Substitutions in a nanobody against a RelE/ParE family toxin

The target was a type II toxin-antitoxin system RelE/ParE family toxin from Pseudomonadota.

Target sequence: MTTAKVIFGPEVDAAMVRLIDFVSVDEIPDVVHFLEQVQTRLVKALATFPQSGAPFQGDVRMFAVSGYTFLYEYHAPTNEVHILSMIAPGQDWR

Starting nanobody, numbered sequentially along the chain: DVQLVESGGGLVQPGGSLRLSCAASESISRFKYIAWYRQGPGEQRELVAVIILLNRTKYADSVKGRFTISRDNAKNMVYLLMSNLRPEDTAVYYCNRSSDGPWGQGTQVTVSS

Computed backbone of the complex, before any changes:
């Protein structure tokens, strides 16, 4: 009752696919496992404290986990957190 | 705890085809990836094909162009279609969503004339 339902939008899946496309096939299991752990920690935090993310723009908030930034909205009438995007820590490879 | 059960192996001649099946005990639509591995006699287990989110697929070089991984979320099934089989494809084949296990019993594929 006190925890929000966390829903990942399709752009998050697309972001994961784009990141994995450049990973060697042998490394994909480890990379996916790491990303699952990141998303699990995100869900635990935002399901319990859906408004803990920093304000970003309009109703969108941002929350960082393990160097990944997630943009999301909290929909109070439905008690739902909608994860809109995932931004990888090293878009700049320097 | 998800159970993955492999089937569809058998004896086939070189150049032949087989389709392996992987039945899951729960919905596979939530899996970030599912992969097929194989282990030949005296060899370490190696990854041969993976299917990830949005049905994106990747393959080891040794099977690229000959093997096709696919999934059917409604049936909770993952498949490996193997074509133009060679003796070196002889192995026990496993499906898994983790490189660390737990592993099922696998399904034996033997390619011999």
């Amino acid at each position: 009752m006190t925890t929000a339902k966390v829903i990942f939008g399709p752009e998050v899946d697309a972001a994961m696919v784009r990141l994995i496309d450049f990973v060697s096939v042998d490394e994909i299991p480890d990379v996916v496992h790491f990303l699952e752990q990141v998303q699990t920690r995100l869900v635990k935090a935002l399901a319990t404290f859906p408004q803990s993310g920093a304000p970003f723009q309009g109703d969108v908030r941002m929350f960082a986990v393990s160097g990944y930034t997630f943009l999301y909205e909290y929909h109070a009438p439905t008690n739902e957190v909608h994860i809109l995007s995932m931004i990888a820590p090293g878009q700049d490879w320097r | 705890d998800v159970q993955l059960v492999e089937s569809g192996g058998g004896l086939v001649q070189p150049g032949g085809s087989l389709r392996l099946s992987c039945a899951a005990s729960e919905s596979i639509s939530r899996f970030k990836y599912i992969a097929w591995y194989r282990q030949g006699p005296g060899e370490q287990r190696e990854l041969v094909a993976v299917i990830i989110l949005l049905n994106r697929t990747k393959y080891a070089d040794s099977v690229k162009g000959r093997f096709t991984i696919s999934r059917d979320n409604a049936k909770n099934m993952v498949y490996l279609l193997m074509s133009n089989l060679r003796p070196e494809d002889t192995a026990v084949y496993y499906c898994n969503r983790s490189s660390d296990g737990p592993w099922g019993q696998g399904t034996q594929v033997t390619v011999s004339s």

All structures and binding effects described here were computed rather than measured.

The first design made Ile52Leu in the binder's CDR2, where isoleucine lay against target Ile20. Predicted affinity was about the same, and the starting sequence remained the incumbent. Leucine also met Ile20, suggesting that either aliphatic shape served, although binder Leu53 lost touch with target Met16.

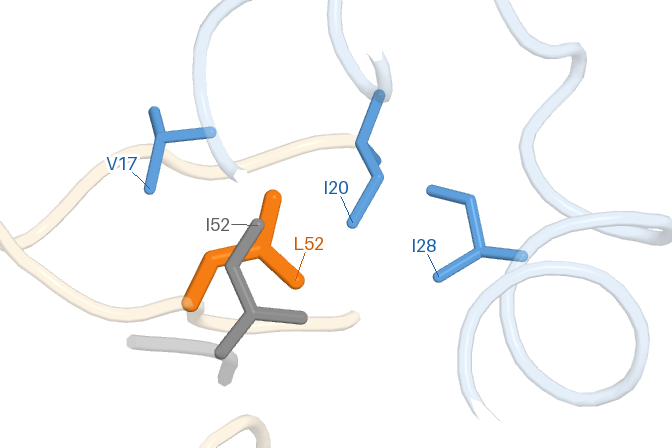
Ile52Leu beside target Val17, Ile20 and Ile28, with the old side chain gray, the new one orange and target residues blue. Each close-up shows one of several predicted models, with close polar atoms joined by dashes; the description keeps to bonds found in a majority of the models.

Asp100Arg reversed the charge of a CDR3 residue that had no steady contact with the target. Computed binding hardly moved. The arginine reached target His33, apparently too small a gain to matter.

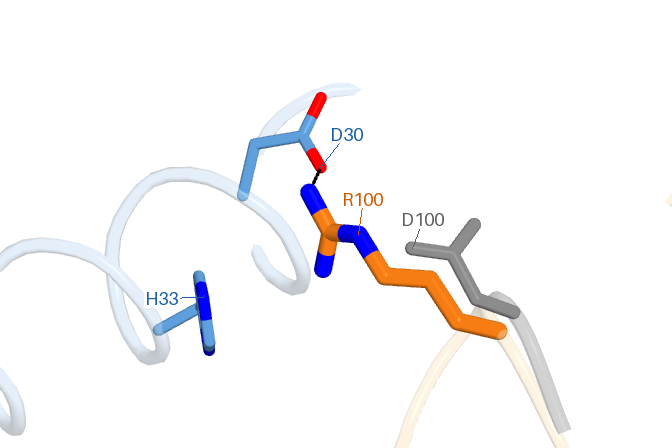
Asp100Arg with target Asp30 and His33.

In CDR1, Lys32Leu replaced a lysine resting against target Met16, Val32 and Glu36. The modelled interaction held level. Leucine kept Val32 and Glu36 and exchanged Met16 for target Leu35, plausibly an even trade of nonpolar contacts.

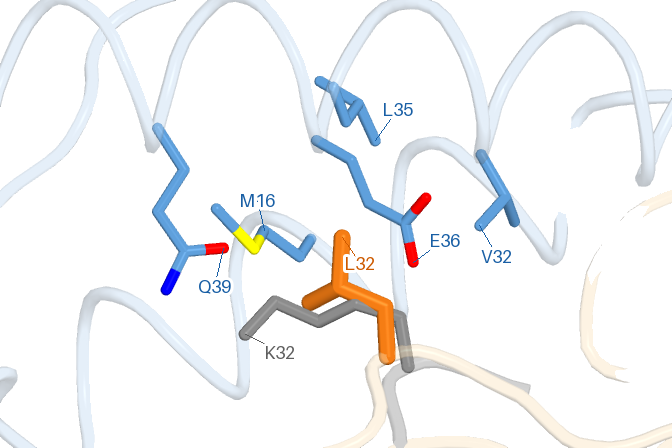
Lys32Leu among target Met16, Val32, Leu35 and Glu36.

Leu53Ser, Arg56Lys, Tyr59Trp and Arg97Tyr came together. Binder Leu53 had touched target Asp13 and Met16, while Arg56 met target Val17 and formed a salt bridge with Asp21. Binder Tyr59 and Arg97 only grazed target Val25 and Glu36, respectively. Predicted affinity was lower, and the nanobody could not be placed reliably. Removing the nonpolar leucine may have hurt, but no substitution could be singled out.

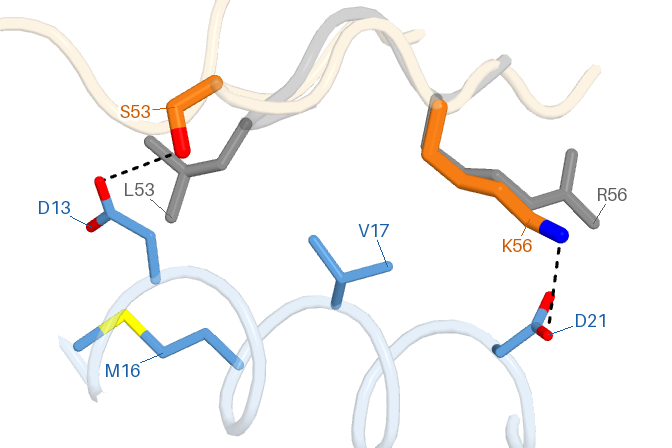
Arg56Lys and Leu53Ser with target Asp13, Met16, Val17 and Asp21.

Lys58Arg changed a CDR2 lysine that hydrogen-bonded to the target backbone at Ile20, Asp21 and Val23 and leaned on Ile28. Computed binding went up, and this design became the incumbent. Arginine kept the Ile20 and Val23 bonds and the Ile28 contact, and added target Val25. Its broad guanidinium group probably let it cover more nonpolar surface while still donating bonds to backbone carbonyls.

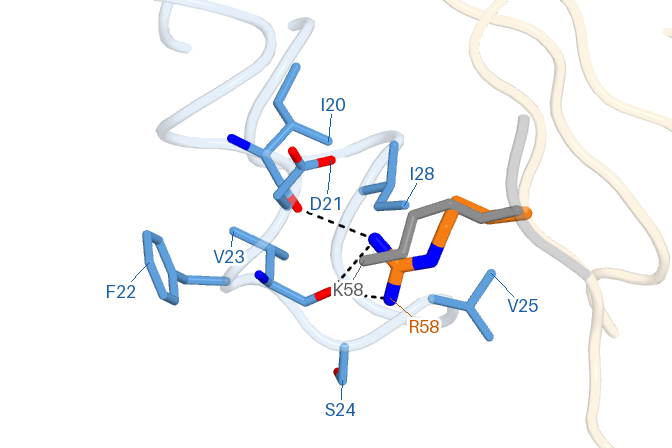
Lys58Arg with target Ile20, Asp21, Val23, Val25 and Ile28.

The next design combined Ile52Trp, Leu53His, Arg56Asn and Tyr59Ser in CDR2. The first three of the old residues covered target Asp13, Met16, Val17, Ile20 and Asp21, and the tyrosine brushed Val25. The modelled interaction got far weaker, with no dependable pose. Crowding by tryptophan, or removal of the leucine and the salt-bridging arginine, could have been responsible.

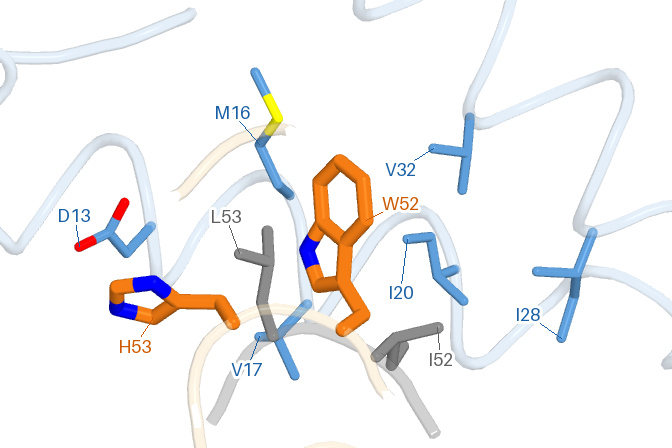
Ile52Trp and Leu53His near target Asp13, Met16, Val17 and Ile20.

Asp100Arg was tried again, now alongside binder Arg58, with the aspartate still lacking a steady partner. Predicted affinity was essentially unchanged, so the substitution was not kept. This time arginine formed a salt bridge with target Asp30, whose benefit may have been offset by the cost of shedding water.

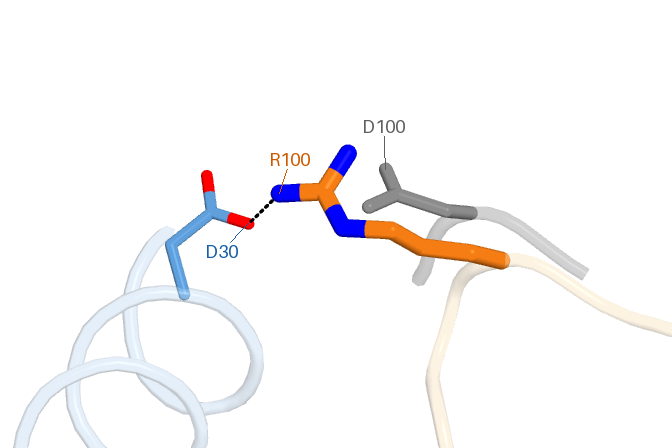
Asp100Arg with target Asp30.

Lys32Ser, Tyr33Thr, Ile52Leu and Arg97Lys followed. In the incumbent, Lys32 touched target Met16 and Glu36 and hydrogen-bonded to Gln39, Tyr33 lay over target Pro29 and Val32, Ile52 met target Ile20, and Arg97 paired with target Glu36. Computed binding went down. Serine made only a hydrogen bond to Glu36, while the other replacements kept their partners and leucine added target Ile28. Binder Arg30 and Phe31 gained contacts, but Arg58 lost its bond to target Ile20. Reduced packing at binder position 32 was one possible cause.

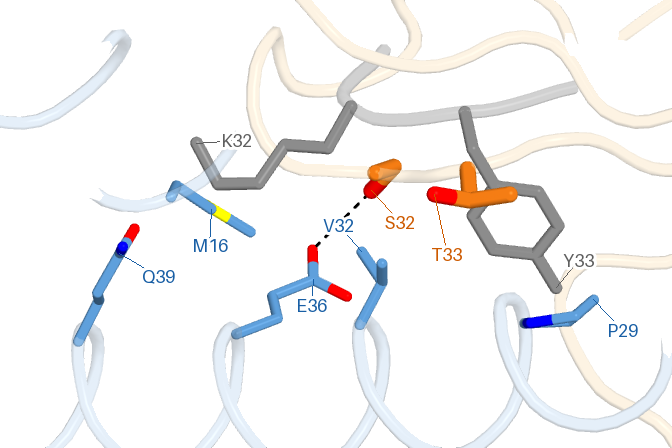
Lys32Ser and Tyr33Thr with target Met16, Pro29, Val32, Glu36 and Gln39.

Tyr33Lys alone replaced the CDR1 ring lying over target Pro29 and Val32. Predicted affinity was lower. Lysine touched the same pair, but neighboring contacts shifted, with binder Leu54 leaving target Val17 and Arg58 losing its bond to target Ile20. A charged group probably suited this nonpolar patch poorly.

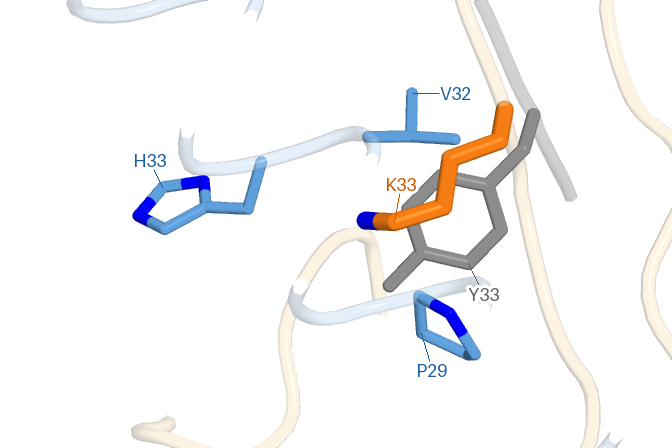
Tyr33Lys beside target Pro29, Val32 and His33.

Another design carried Tyr33Arg, Val50Ala, Leu54Ala and Arg56Pro. On the target, the tyrosine had contacted Pro29 and Val32, the valine Ile28, the leucine Asp13, Ala14 and Val17, and the arginine Val17 and Asp21. Computed binding fell sharply, and no trustworthy pose emerged. Smaller nonpolar side chains, a missing salt bridge and a charge at binder position 33 may all have contributed.

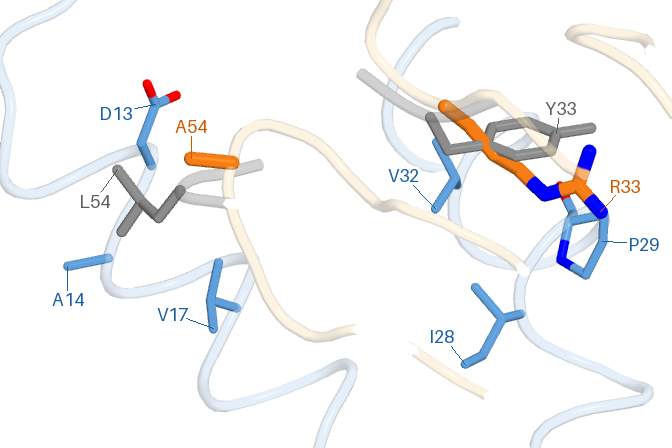
Leu54Ala and Tyr33Arg, laid onto the incumbent's pose, with target Asp13, Ala14, Val17, Pro29 and Val32.

Ile52Tyr put an aromatic ring where isoleucine met target Ile20. The modelled interaction was about as strong as before. Tyrosine kept that contact and hydrogen-bonded to target Asp21, while binder Leu53 lost target Asp13, so gain and loss perhaps cancelled.

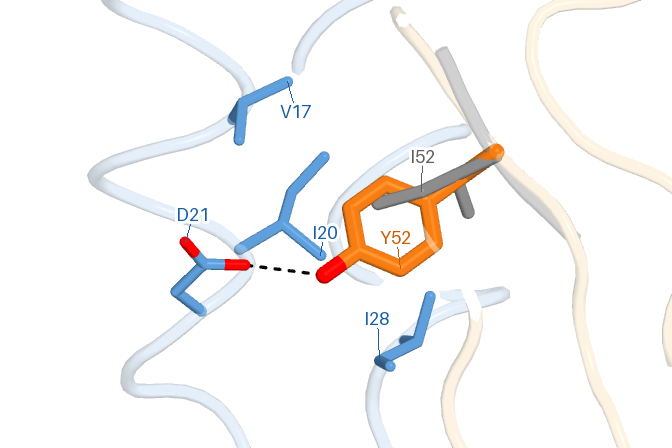
Ile52Tyr with target Val17, Ile20, Asp21 and Ile28.

Tyr33Ile, Leu54Pro, Arg58Tyr and Tyr59Asp were made together. They replaced, in order, the ring over target Pro29 and Val32, the leucine on target Asp13, Ala14 and Val17, the arginine bonded to the target backbone, and the tyrosine skimming target Val25. Predicted affinity stayed about level, and the incumbent stood. Proline had no steady contact, but isoleucine added target His33, and the new tyrosine spread across target Ile20, Val25 and Ile28. That packing, with a new salt bridge from binder Lys32 to target Asp13, may have made up for the lost hydrogen bonds.

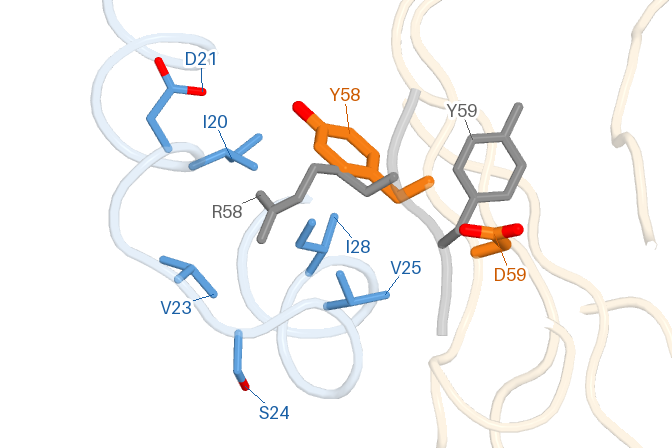
Arg58Tyr and Tyr59Asp near target Ile20, Val23, Val25 and Ile28.

Arg58Pro removed the side chain that bonded to the backbone of target Ile20 and Val23 and lay against Val25 and Ile28. The modelled interaction became much weaker. Proline reached only Ile28, which binder Val50 no longer touched. Proline cannot donate hydrogen bonds, and it may also have distorted the binder's backbone.

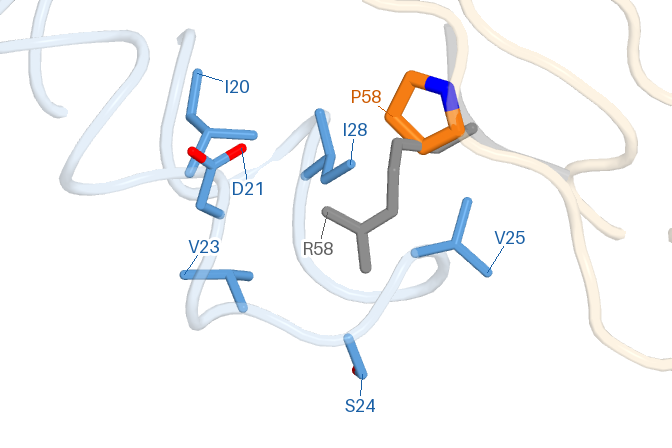
Arg58Pro with target Ile20, Val23, Val25 and Ile28.

Arg58Met exchanged the same backbone-bonding arginine for a flexible, uncharged side chain. Computed binding went down. Methionine touched only target Ile28, suggesting that length was not enough without the hydrogen bonds or wider packing.

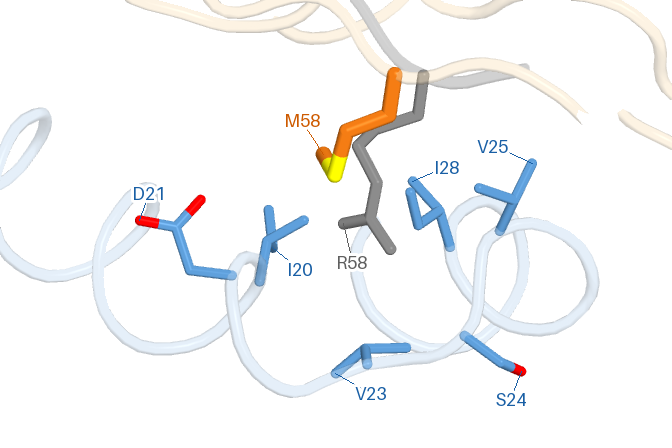
Arg58Met with target Ile20, Val23, Val25 and Ile28.

Tyr33Ala reduced the side chain over target Pro29 and Val32 to a methyl group. Predicted affinity was higher, and the substitution joined Lys58Arg in the incumbent. Alanine kept Val32, binder Ala35 met Pro29, and binder Lys32 traded its bond to target Gln39 for a salt bridge to Asp13 and a backbone hydrogen bond to Glu36. Less bulk may have let CDR1 settle closer. The Lys32 shift alone could not explain the gain, since it had also accompanied Tyr33Lys.

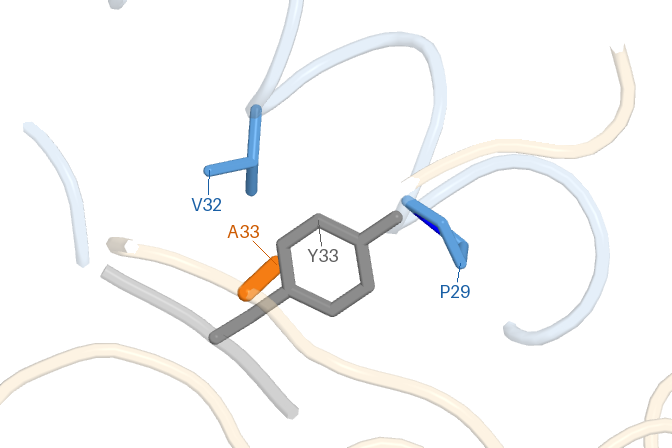
Tyr33Ala beside target Pro29 and Val32.

Ser29Asp, Lys32Phe, Ala33Ser and Asp100Ser came next. Binder Ser29 had no steady partner, Lys32 engaged target Asp13, Met16 and Glu36, Ala33 touched target Val32, and Asp100 sat near the like charge of target Asp30. Computed binding dropped steeply. Phenylalanine contacted target Met16, Val32, Leu35, Glu36 and Gln39, but the Asp13 salt bridge disappeared, binder Ala35 and Val50 left target Pro29, and binder Leu47 left target Val25. An unpaired Asp13 or a polar serine against Val32 might have contributed, though the contacts did not clearly explain so large a fall.

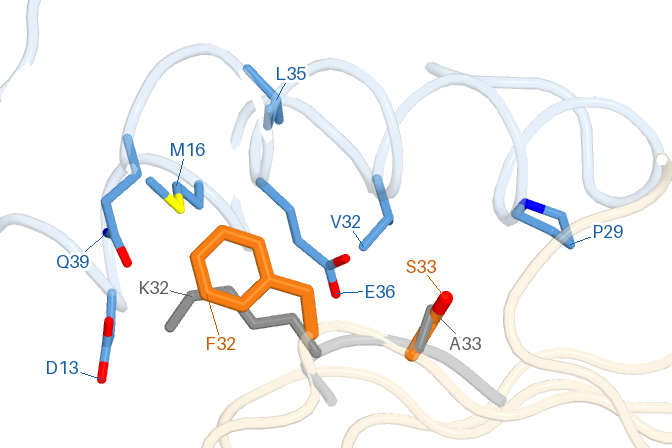
Lys32Phe and Ala33Ser among target Asp13, Met16, Pro29, Val32, Leu35 and Glu36.

Lys32Ile changed only the lysine engaging target Asp13, Met16 and Glu36. Predicted affinity barely changed, leaving the incumbent in place. Isoleucine nestled among target Met16, Val32, Leu35, Glu36 and Gln39, while binder Arg30 took over the Asp13 salt bridge and reached target Phe8 and Gln39. Contacts lost at target Pro29 and Val17 may have balanced these gains.

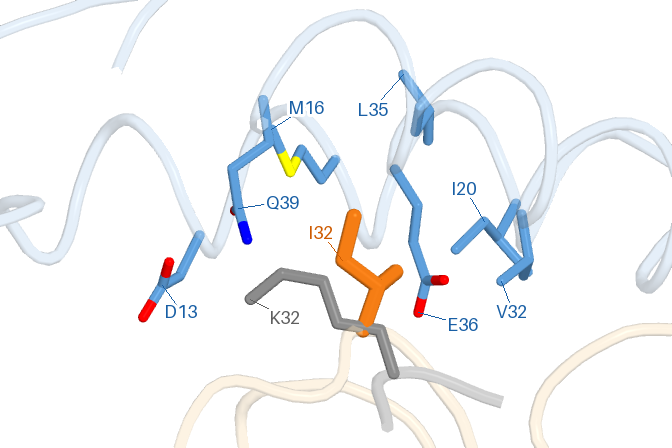
Lys32Ile among target Asp13, Met16, Val32, Leu35, Glu36 and Gln39.

Ala35Met lengthened a CDR1 side chain touching target Pro29. The modelled interaction got neither clearly stronger nor weaker. Methionine found no partner beyond Pro29, which binder Val50 no longer reached, so the extra length seemed to add little.

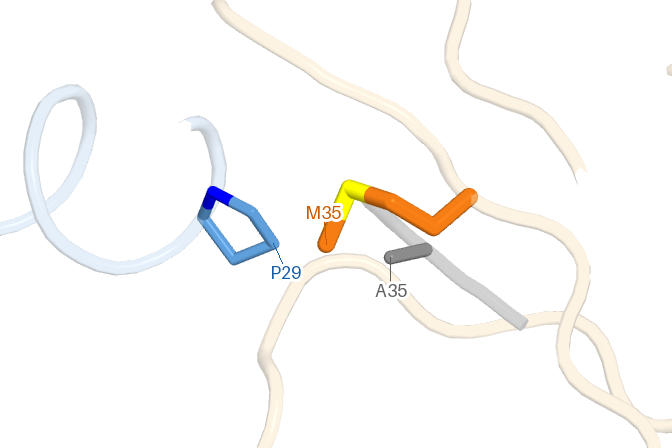
Ala35Met beside target Pro29.

Lys32Ile, Ile52Leu, Ser99Asp and Asp100Arg were then combined. The lysine had engaged target Asp13, Met16 and Glu36, and the isoleucine target Ile20. Binder Ser99 had hydrogen-bonded to target Asp30, with binder Asp100 close to that same acid. Computed binding went up, making this design the incumbent. Binder Ile32 and Arg30 repeated the contacts seen with Lys32Ile alone, and Leu52 kept target Ile20. Binder Arg100 formed a salt bridge with target Asp30 and touched His33, while Asp99 met target Pro29 but brought its own negative charge near Asp30. Three of these substitutions had been neutral singly in their earlier settings, and Ser99Asp was never tried alone, so the gain could be credited only to the set.

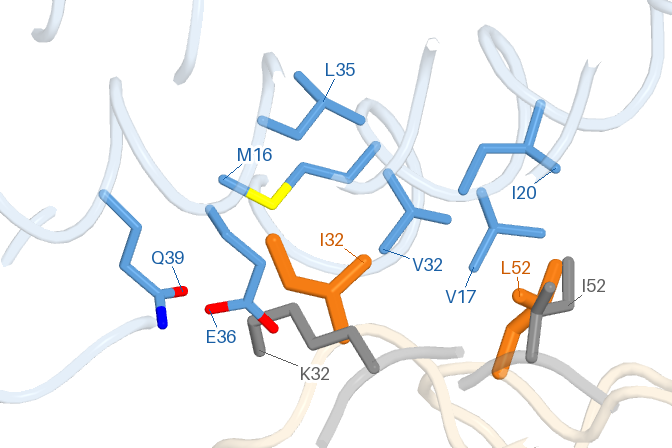
Lys32Ile and Ile52Leu with target Met16, Ile20, Val32, Leu35, Glu36 and Gln39.

That design was the best overall, with far higher predicted affinity than the start and a confidently modelled interface. It carried Lys32Ile, Tyr33Ala, Ile52Leu, Lys58Arg, Ser99Asp and Asp100Arg.

Final sequence: DVQLVESGGGLVQPGGSLRLSCAASESISRFIAIAWYRQGPGEQRELVAVILLLNRTRYADSVKGRFTISRDNAKNMVYLLMSNLRPEDTAVYYCNRSDRGPWGQGTQVTVSS

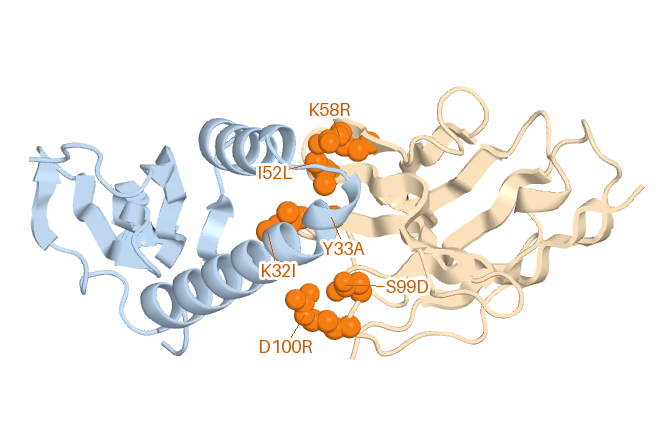
The whole final complex, with the target pale blue, the binder pale orange and side chains that differ from the start as orange spheres.

The predictions favored a binder that covered the target's nonpolar helical surface and met the surrounding acids with arginines. The clearest preferences were arginine at binder position 58, bonding to the target backbone while covering Val25 and Ile28, and a small alanine at binder position 33 against target Val32. Aliphatic residues at binder positions 32, 47, 50, 52, 53 and 54 supplied much of the packing, though 32 also accepted lysine and 52 tyrosine. Binder Arg30, Arg56, Arg97 and Arg100 paired with target Asp13, Asp21, Glu36 and Asp30, respectively, but adding the last of these bridges alone did not raise predicted affinity.

The predictions disfavored lysine at binder position 33 and methionine or, especially, proline at 58. They also went against every design that replaced binder Arg56 together with Leu53 or Leu54, although those designs carried other substitutions too.